The target was a PqqD family protein from Butyricimonas, and the sequence used here may cover just one domain of it.

Target sequence: MEKTIKINFKKLKLTSLSGEVKEMDTREAVGELIYSGANGIGYKLLAEKIYKSDGEVELDENEGKLLVHLLDSDFFTNKLTDAIRDCMK

The site took in the target's helical residues around Glu28 to Gly37, the loop from Asp74 to Thr77 with Lys79 and Leu80 just beyond, and strand residues Leu14, Lys22 and Met24. The binder was a 92-residue minibinder.

Starting design: SEEEEEEESEEEKEIKKRLIRIVAEFVDDLMMDYPDSKEAKELMREAARLFRELRQGKFTPEMIKDVEELKEKVKEFKEREKEIEEEEEAKQ

Here is the predicted structure of the unmutated complex.
Amino acid sequence: MEKTIKINFKKLKLTSLSGEVKEMDTREAVGELIYSGANGIGYKLLAEKIYKSDGEVELDENEGKLLVHLLDSDFFTNKLTDAIRDCMK
Amino acid sequence: SEEEEEEESEEEKEIKKRLIRIVAEFVDDLMMDYPDSKEAKELMREAARLFRELRQGKFTPEMIKDVEELKEKVKEFKEREKEIEEEEEAKQ
Repeated sequence: MEKTIKINFKKLKLTSLSGEVKEMDTREAVGELIYSGANGIGYKLLAEKIYKSDGEVELDENEGKLLVHLLDSDFFTNKLTDAIRDCMK
Repeated sequence: SEEEEEEESEEEKEIKKRLIRIVAEFVDDLMMDYPDSKEAKELMREAARLFRELRQGKFTPEMIKDVEELKEKVKEFKEREKEIEEEEEAKQ
């Protein structure tokens, strides 16, 4: 079993093209996008977990793989993709 | 006339990709600029619904109209919020 991933979607750091960084509560936006745009019970549960979290979400191996698939398939905008990936380093 | 529309053309796929990107940017903008607005959250949900239709459905011309309508709703919402801010600043 690989290590789990912890991401605080309430305080994601989004960087604009100009280099400005804003710390944003992304739970609702990320949850809504996944819930609406990704098929399958795994994504539905992941979306709910993020949406209903108190901010920090602990992702097990399967949940991490689901999220990485979205990141690698141009599902999110560049800002969200970069912000989420930075939390997974 | 044309063959039946069983598959999307490359042109139609490209239009869908552009519409998907536009809709995703609406979600970002509303989240970043109006995080506590109930109206912004409703617009984000509308955007998310379109996002699903665009990613999962076959292209139809109605998709263009739906995205343009949402774009106008977002634009009008932002203009109302700007006017409110300017009025509050004028009052000091």

All structures and binding effects described here were computed, and none was measured. The starting design could not be placed on the target with confidence. At each step, a script made one change to the best design so far, which I call the parent sequence.

## Step 1: A48I

The predicted binding outcome for A48I, compared with the starting design, was a gain. With isoleucine in place of Ala48 on its second helix, the binder took up a defined position, and Ile48 rested against the target's Glu32. The larger, branched side chain probably supplied a nonpolar surface that alanine was too short to offer. The change was kept.

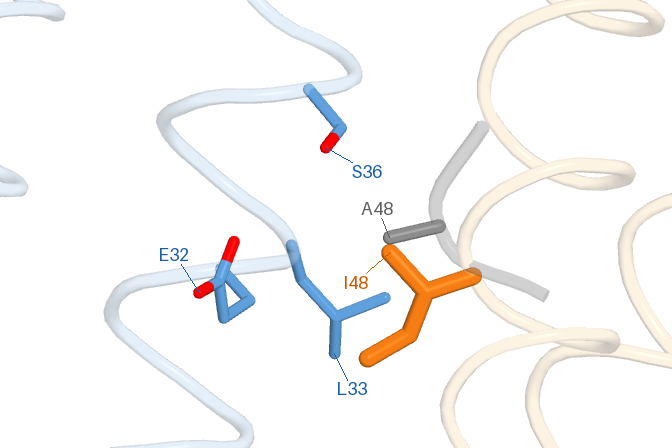
A48I near the target's Glu32, Leu33 and Ser36, with the old side chain in gray, the new one in orange and target residues in blue. Throughout, dashed lines are the polar contacts of just the one model drawn; the text follows the consensus of the predictions, so the two can differ.

## Step 2: I48L

The I48L variant was predicted to bind less tightly than the parent sequence. Where Ile48 had leaned on the target's Glu32, leucine left the binder without a reliable placement. The two are isomers, but isoleucine branches closer to the backbone, so shape seemed to matter here beyond hydrophobicity. Ile48 stayed.

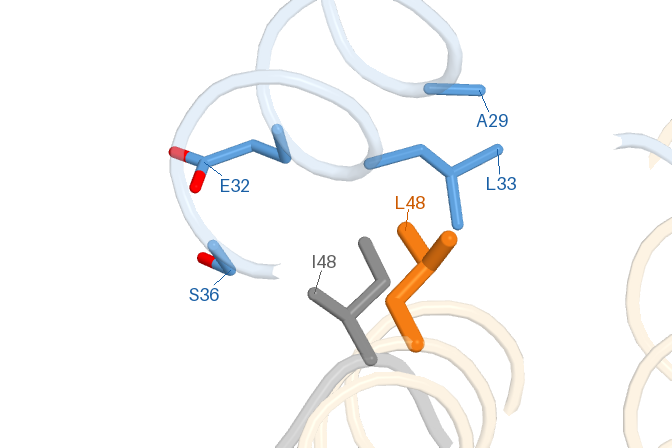
I48L with the target's Ala29, Glu32, Leu33 and Ser36.

## Step 3: F51Q

Taken on its own, F51Q appeared to disfavor binding in the model. Phe51, on the binder's second helix, had lain against the target's Leu33, Gly37 and Phe75, and with glutamine the arrangement of the complex became uncertain. A polar amide was presumably a poor match for that largely nonpolar patch. Phe51 was retained.

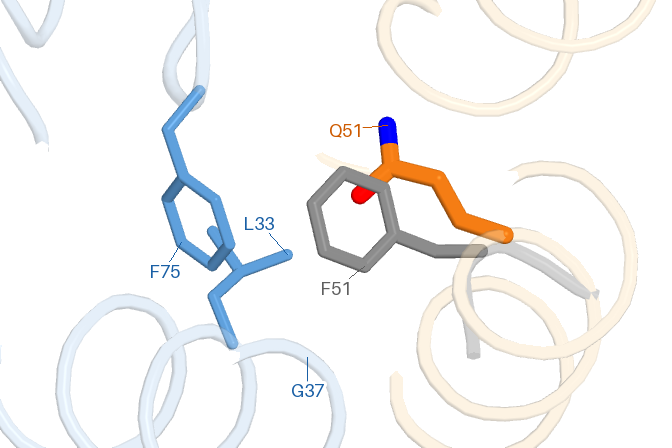
F51Q with the target's Leu33, Gly37 and Phe75.

## Step 4: R45K

Against the parent sequence, R45K was computed to be a wash. Arg45, on the binder's second helix, had formed a salt bridge with the target's Glu28, while lysine found no lasting partner. The binder's Asp28 also lost contact with the target's Leu80. Neither interaction looked essential, and the change was not adopted.

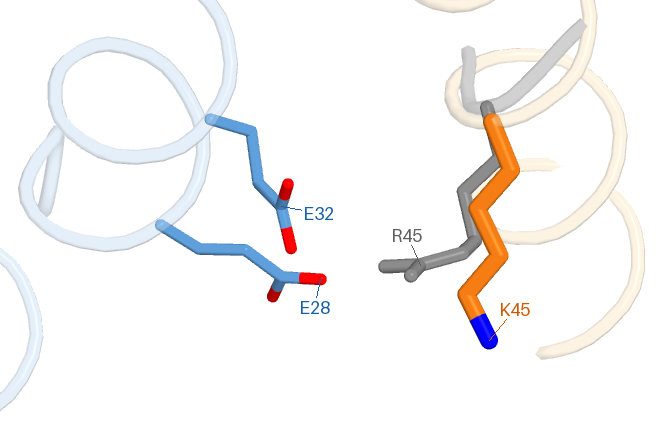
R45K with the target's Glu28 and Glu32.

## Step 5: A24L

With A24L, the modelled complex was tighter than that of the parent sequence. Ala24, on the binder's first helix, had only grazed the target's Thr77, whereas leucine reached Leu33, Phe76 and Thr77. Elsewhere, the binder's Asp28 left the target's Leu80, Asp29 lost its salt bridge with Lys79, and Met31 moved off Ala29. Filling the hydrophobic space evidently outweighed those losses, and Leu24 was carried forward.

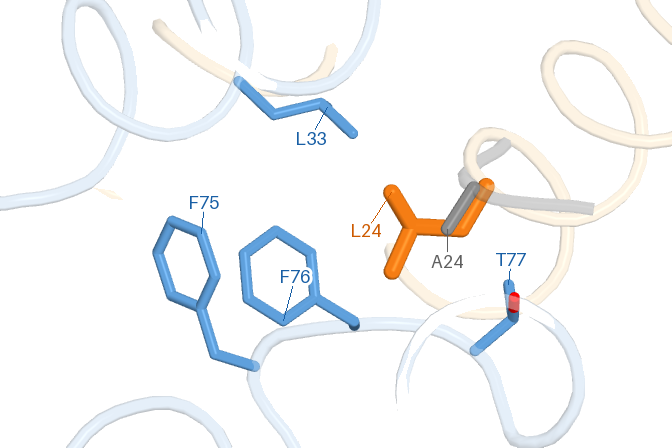
A24L with the target's Leu33, Phe75, Phe76 and Thr77.

## Step 6: F51L

By itself, F51L appeared neutral for predicted binding. Leucine just brushed the target's Leu33, where the phenyl ring had covered Leu33, Gly37 and Phe75. Meanwhile, the binder's Arg55 moved its hydrogen bond from the backbone of Gly37 to that of Phe75. Set beside the glutamine result, this suggested that nonpolar character counted for more than the ring itself. The parent sequence kept Phe51.

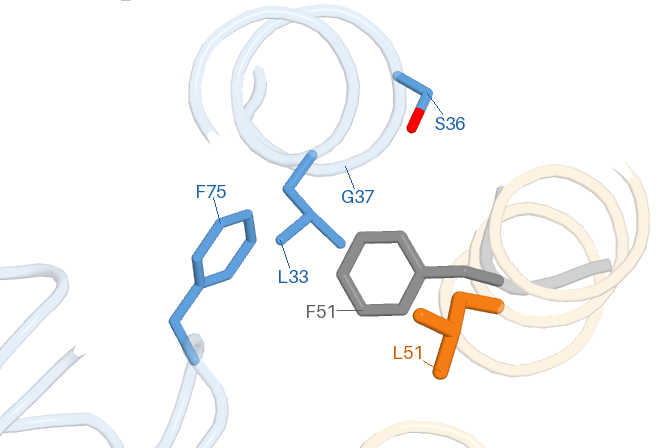
F51L with the target's Leu33, Ser36, Gly37 and Phe75.

## Step 7: R55F

For R55F, the predicted result relative to the parent sequence was a loss. Arg55, on the binder's second helix, had hydrogen-bonded to the backbone of the target's Gly37 while lying against Phe75. Phenylalanine kept the Phe75 contact but had no polar group to offer, and the binder's Gln56 also lost its hydrogen bond to the target's Asn39. A purely nonpolar side chain may have suited this edge of the site poorly. Arg55 remained.

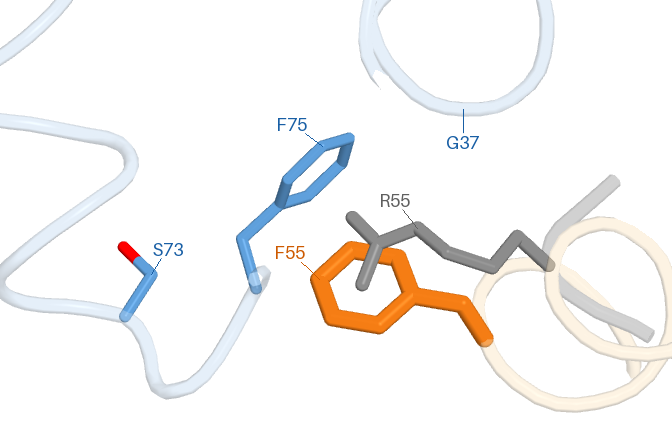
R55F with the target's Gly37, Ser73 and Phe75.

## Step 8: R55H

The R55H variant was expected to bind about as tightly as the parent sequence. Histidine sat against the target's Gly37 without arginine's hydrogen bond or its Phe75 contact. The binder's Leu24 also came off the target's Thr77, and Gln56 again lost Asn39. The missing hydrogen bonds alone therefore could not explain the previous step, and histidine's polarity or smaller size may have made the difference. The change was not kept.

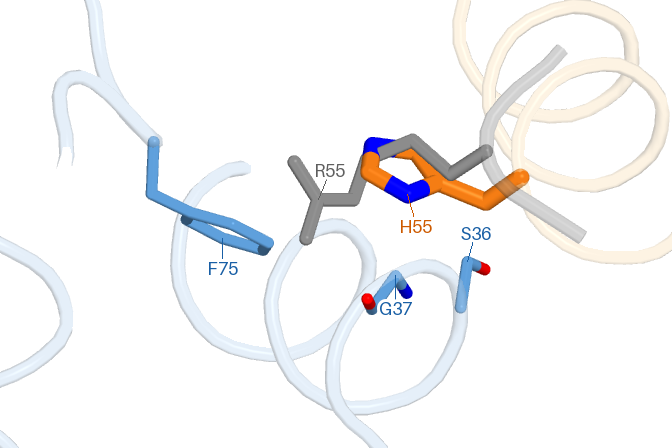
R55H with the target's Ser36, Gly37 and Phe75.

## Step 9: R52Q

In isolation, R52Q appeared to leave computed binding about where it was. Arginine and glutamine at this position on the binder's second helix both rested on the target's Ser36, so the positive charge seemed to add little. The parent sequence was unchanged.

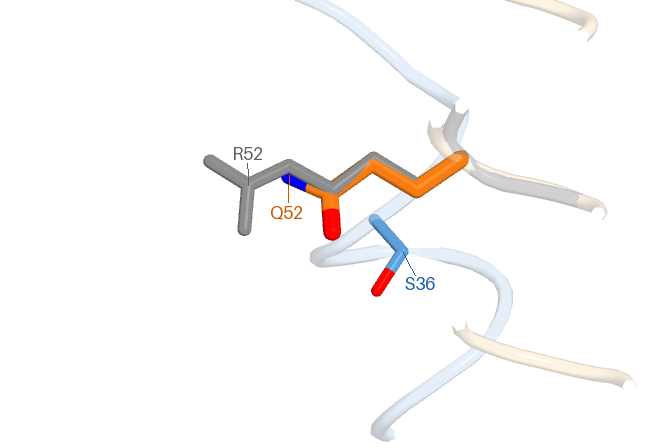
R52Q with the target's Ser36.

## Step 10: M32E

Compared with the parent sequence, M32E gave a predicted gain. Met32, on the binder's first helix, had touched the target's Leu14, Lys22 and Lys79, and its backbone had hydrogen-bonded to Lys22. Glutamate instead lay against Met24 and formed a salt bridge with Lys79, while the binder's Leu24 lost touch with Thr77. An acid next to the target's lysines plausibly offered more than methionine's packing had. Glu32 joined the parent sequence.

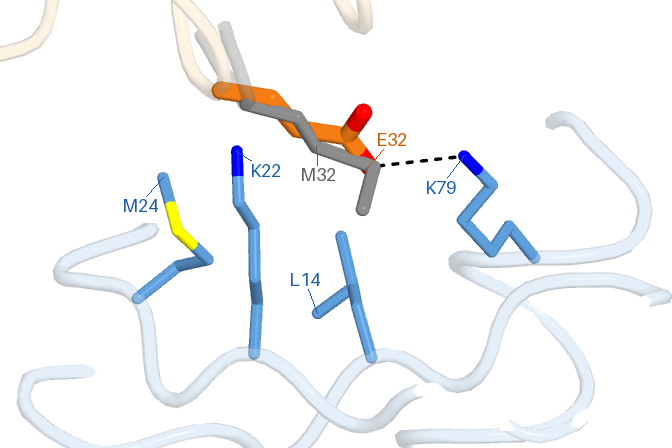
M32E with the target's Leu14, Lys22, Met24 and Lys79.

## Step 11: Q56K

The complex with the Q56K variant was predicted to be tighter than with the parent sequence. Gln56, on the binder's second helix, had hydrogen-bonded to the target's Asn39. Lysine preserved that link, added a hydrogen bond to the backbone of Ser36 and lay against Gly37. Its long, positively charged side chain probably suited the exposed carbonyls where the target's helix ends. The change was kept.

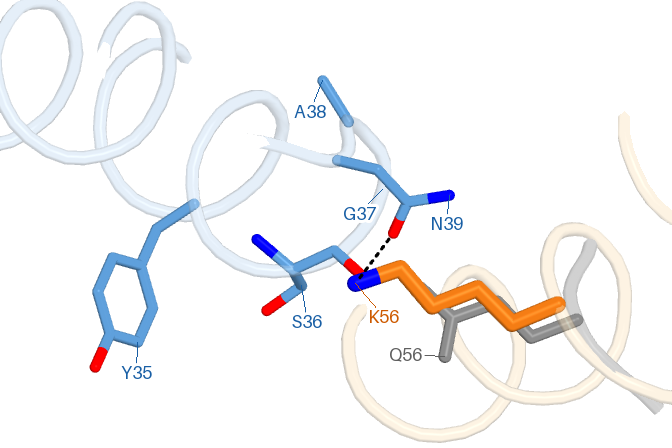
Q56K with the target's Tyr35, Ser36, Gly37, Ala38 and Asn39.

## Step 12: K13R

On its own, K13R appeared binding-neutral in the calculations. Neither lysine nor arginine at this position on the binder's first helix made lasting contact with the target, and the charge was conserved. Lys13 stayed.

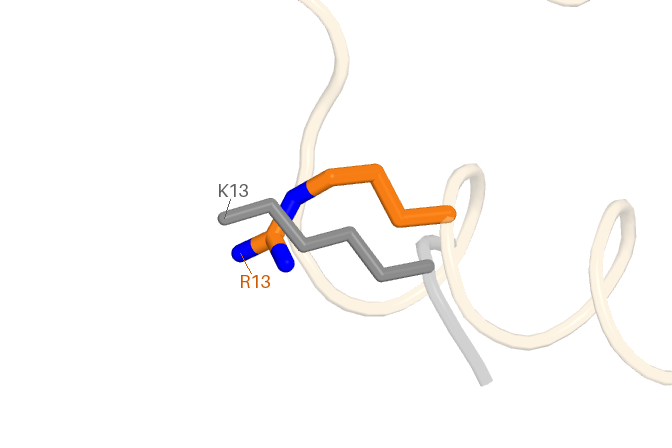
K13R, with no target residue near enough to be drawn.

## Step 13: I22Q

The computed outcome for I22Q was a loss against the parent sequence. Neither side chain at this position on the binder's first helix engaged the target, so the contacts did not explain the result. Isoleucine may have supported the binder's own fold, though that is a guess. Ile22 was retained.

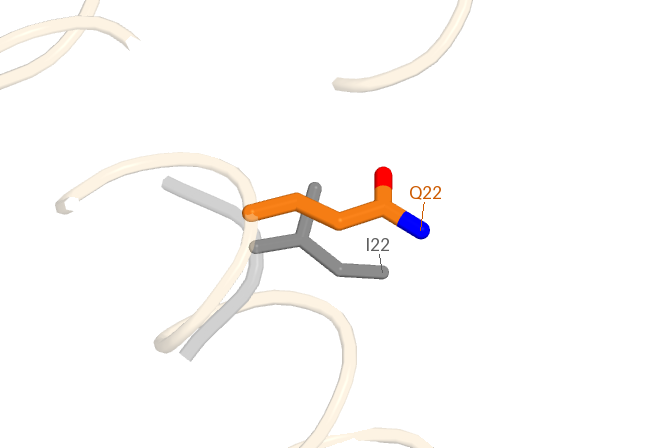
I22Q, with no target residue in range of the close-up.

## Step 14: E81M

The E81M variant was modelled as binding about as well as the parent sequence. Position 81, on the binder's third helix, had no persistent target contact with either residue. At the interface, the binder's Arg55 gained packing against the target's Gly37 and Met31 lost Met24, with no evident net effect. The change was set aside.

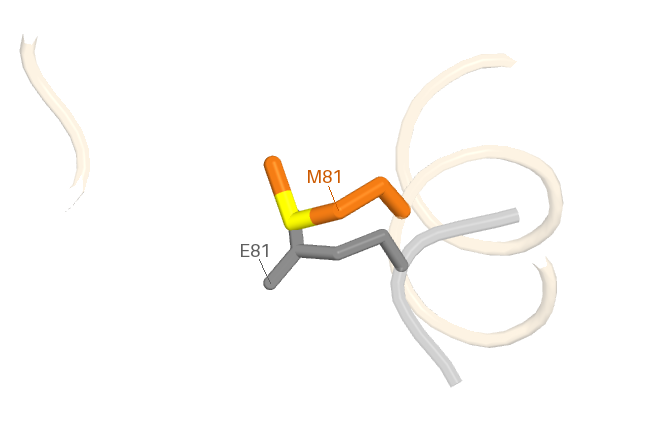
E81M, with no target residue close enough to show.

## Step 15: M31R

Taken alone, M31R appeared to disfavor predicted binding strongly. Met31, on the binder's first helix, had nestled against the target's Met24, Thr26 and Ala29, and with arginine the model no longer settled on a trustworthy complex. A bulky charged group was likely hard to accommodate on that mostly nonpolar surface. Met31 stayed.

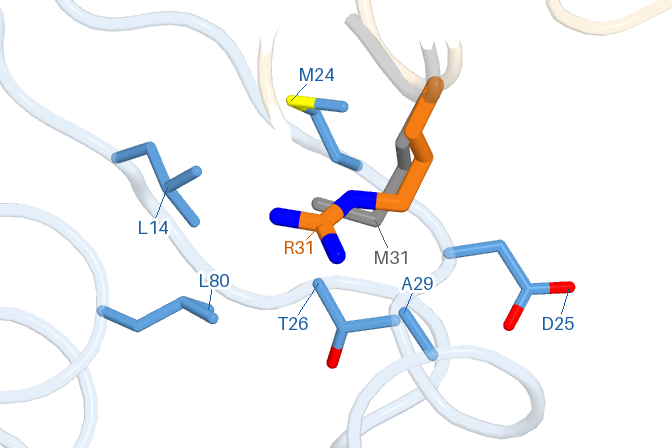
M31R, with the variant overlaid on the parent sequence's pose, beside the target's Leu14, Met24, Asp25, Thr26, Ala29 and Leu80.

## Step 16: F51R

Relative to the parent sequence, F51R was a large predicted loss. Arginine touched the target's Phe75 and hydrogen-bonded to its backbone, but gave up the phenyl ring's contacts with Leu33 and Gly37. The binder's Arg55 came off Phe75, and Lys56 lost its Ser36 hydrogen bond and Gly37 contact, although Met44 picked up the target's Ala29. Like glutamine before it, arginine seemed too polar for this spot, and Phe51 was kept.

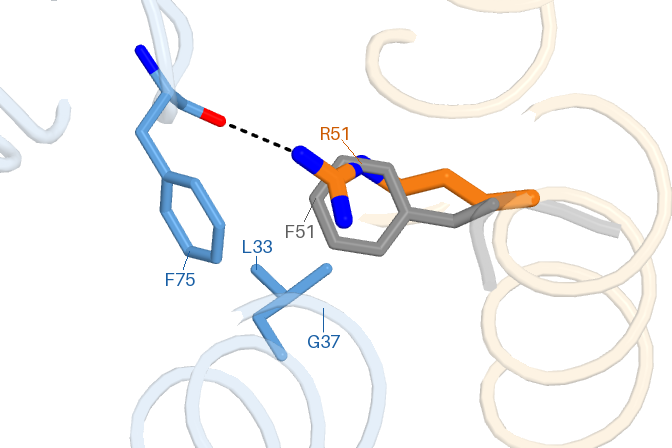
F51R with the target's Leu33, Gly37 and Phe75.

## Step 17: M31Q

The M31Q variant was predicted to bind far less tightly than the parent sequence. Glutamine still reached the target's Met24 but lacked methionine's contacts with Thr26 and Ala29. Since it is uncharged and close to methionine in size, polarity looked like the problem it shared with arginine. The change was dropped.

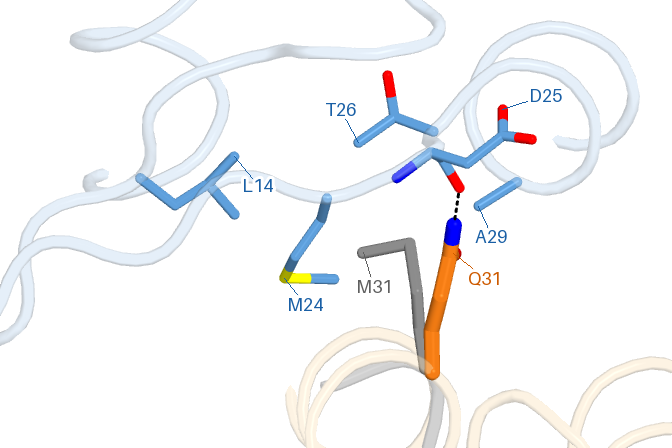
M31Q with the target's Leu14, Met24, Asp25, Thr26 and Ala29.

## Step 18: R52G

As a single change, R52G appeared to favor binding in the model. The binder's Arg52 had rested on the target's Ser36, while glycine only skimmed Ser36 and Gly37. The binder's Arg55 gained packing against Gly37, but Met31 lost the target's Met24 and Ala29, and Glu32 lost Met24. These contacts did not clearly explain the gain. Removing the side chain may have let the helix sit closer, which the still bulky glutamine would not have allowed. Gly52 was kept.

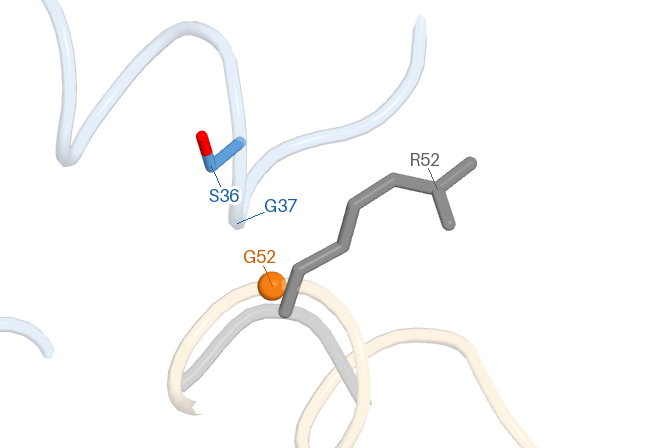
R52G with the target's Ser36 and Gly37.

## The resulting design and what the target wants

The best design carried A24L+M32E+A48I+R52G+Q56K. It was predicted to bind far better than the starting design, and its interface was modelled with confidence.

Final design: SEEEEEEESEEEKEIKKRLIRIVLEFVDDLMEDYPDSKEAKELMREAIRLFGELRKGKFTPEMIKDVEELKEKVKEFKEREKEIEEEEEAKQ

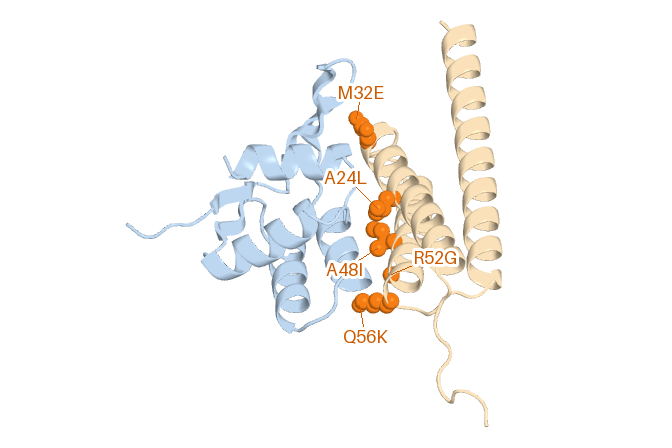
The whole final complex, with the target in pale blue, the binder in pale orange and side chains that differ from the start as orange spheres.

The predictions favored a nonpolar center built from the binder's first two helices. In the final model, the binder's Leu24 met the target's Leu33 and Phe76, Ile48 met Glu32 and Leu33, and Phe51 met Leu33, Gly37 and Phe75. Position 24 did better with leucine than alanine, position 48 preferred isoleucine to either of those, and position 51 accepted phenylalanine or leucine. The binder's Met31, which ended up against the target's Thr26, also seemed to need its nonpolar character.

Around that center, the predictions favored an acid at binder position 32 for the target's Lys79, and lysine at 56, which finally hydrogen-bonded to the backbone of the target's Tyr35 and Ser36. Near the target's Gly37, they favored arginine or histidine at binder position 55 and glycine at 52. The salt bridge from the binder's Arg45 to the target's Glu28 was present but looked dispensable. The binder's Arg21 and Asp28 hydrogen-bonded to the target's Asp74 backbone and Thr77 respectively, and Pro35 and Met44 touched Met24 and Glu28, but those positions were never varied.

The changes to avoid, going by the predictions, were polar or charged side chains at binder positions 31 and 51, leucine at 48, phenylalanine at 55, and glutamine at 22, even though that last position made no steady contact with the target.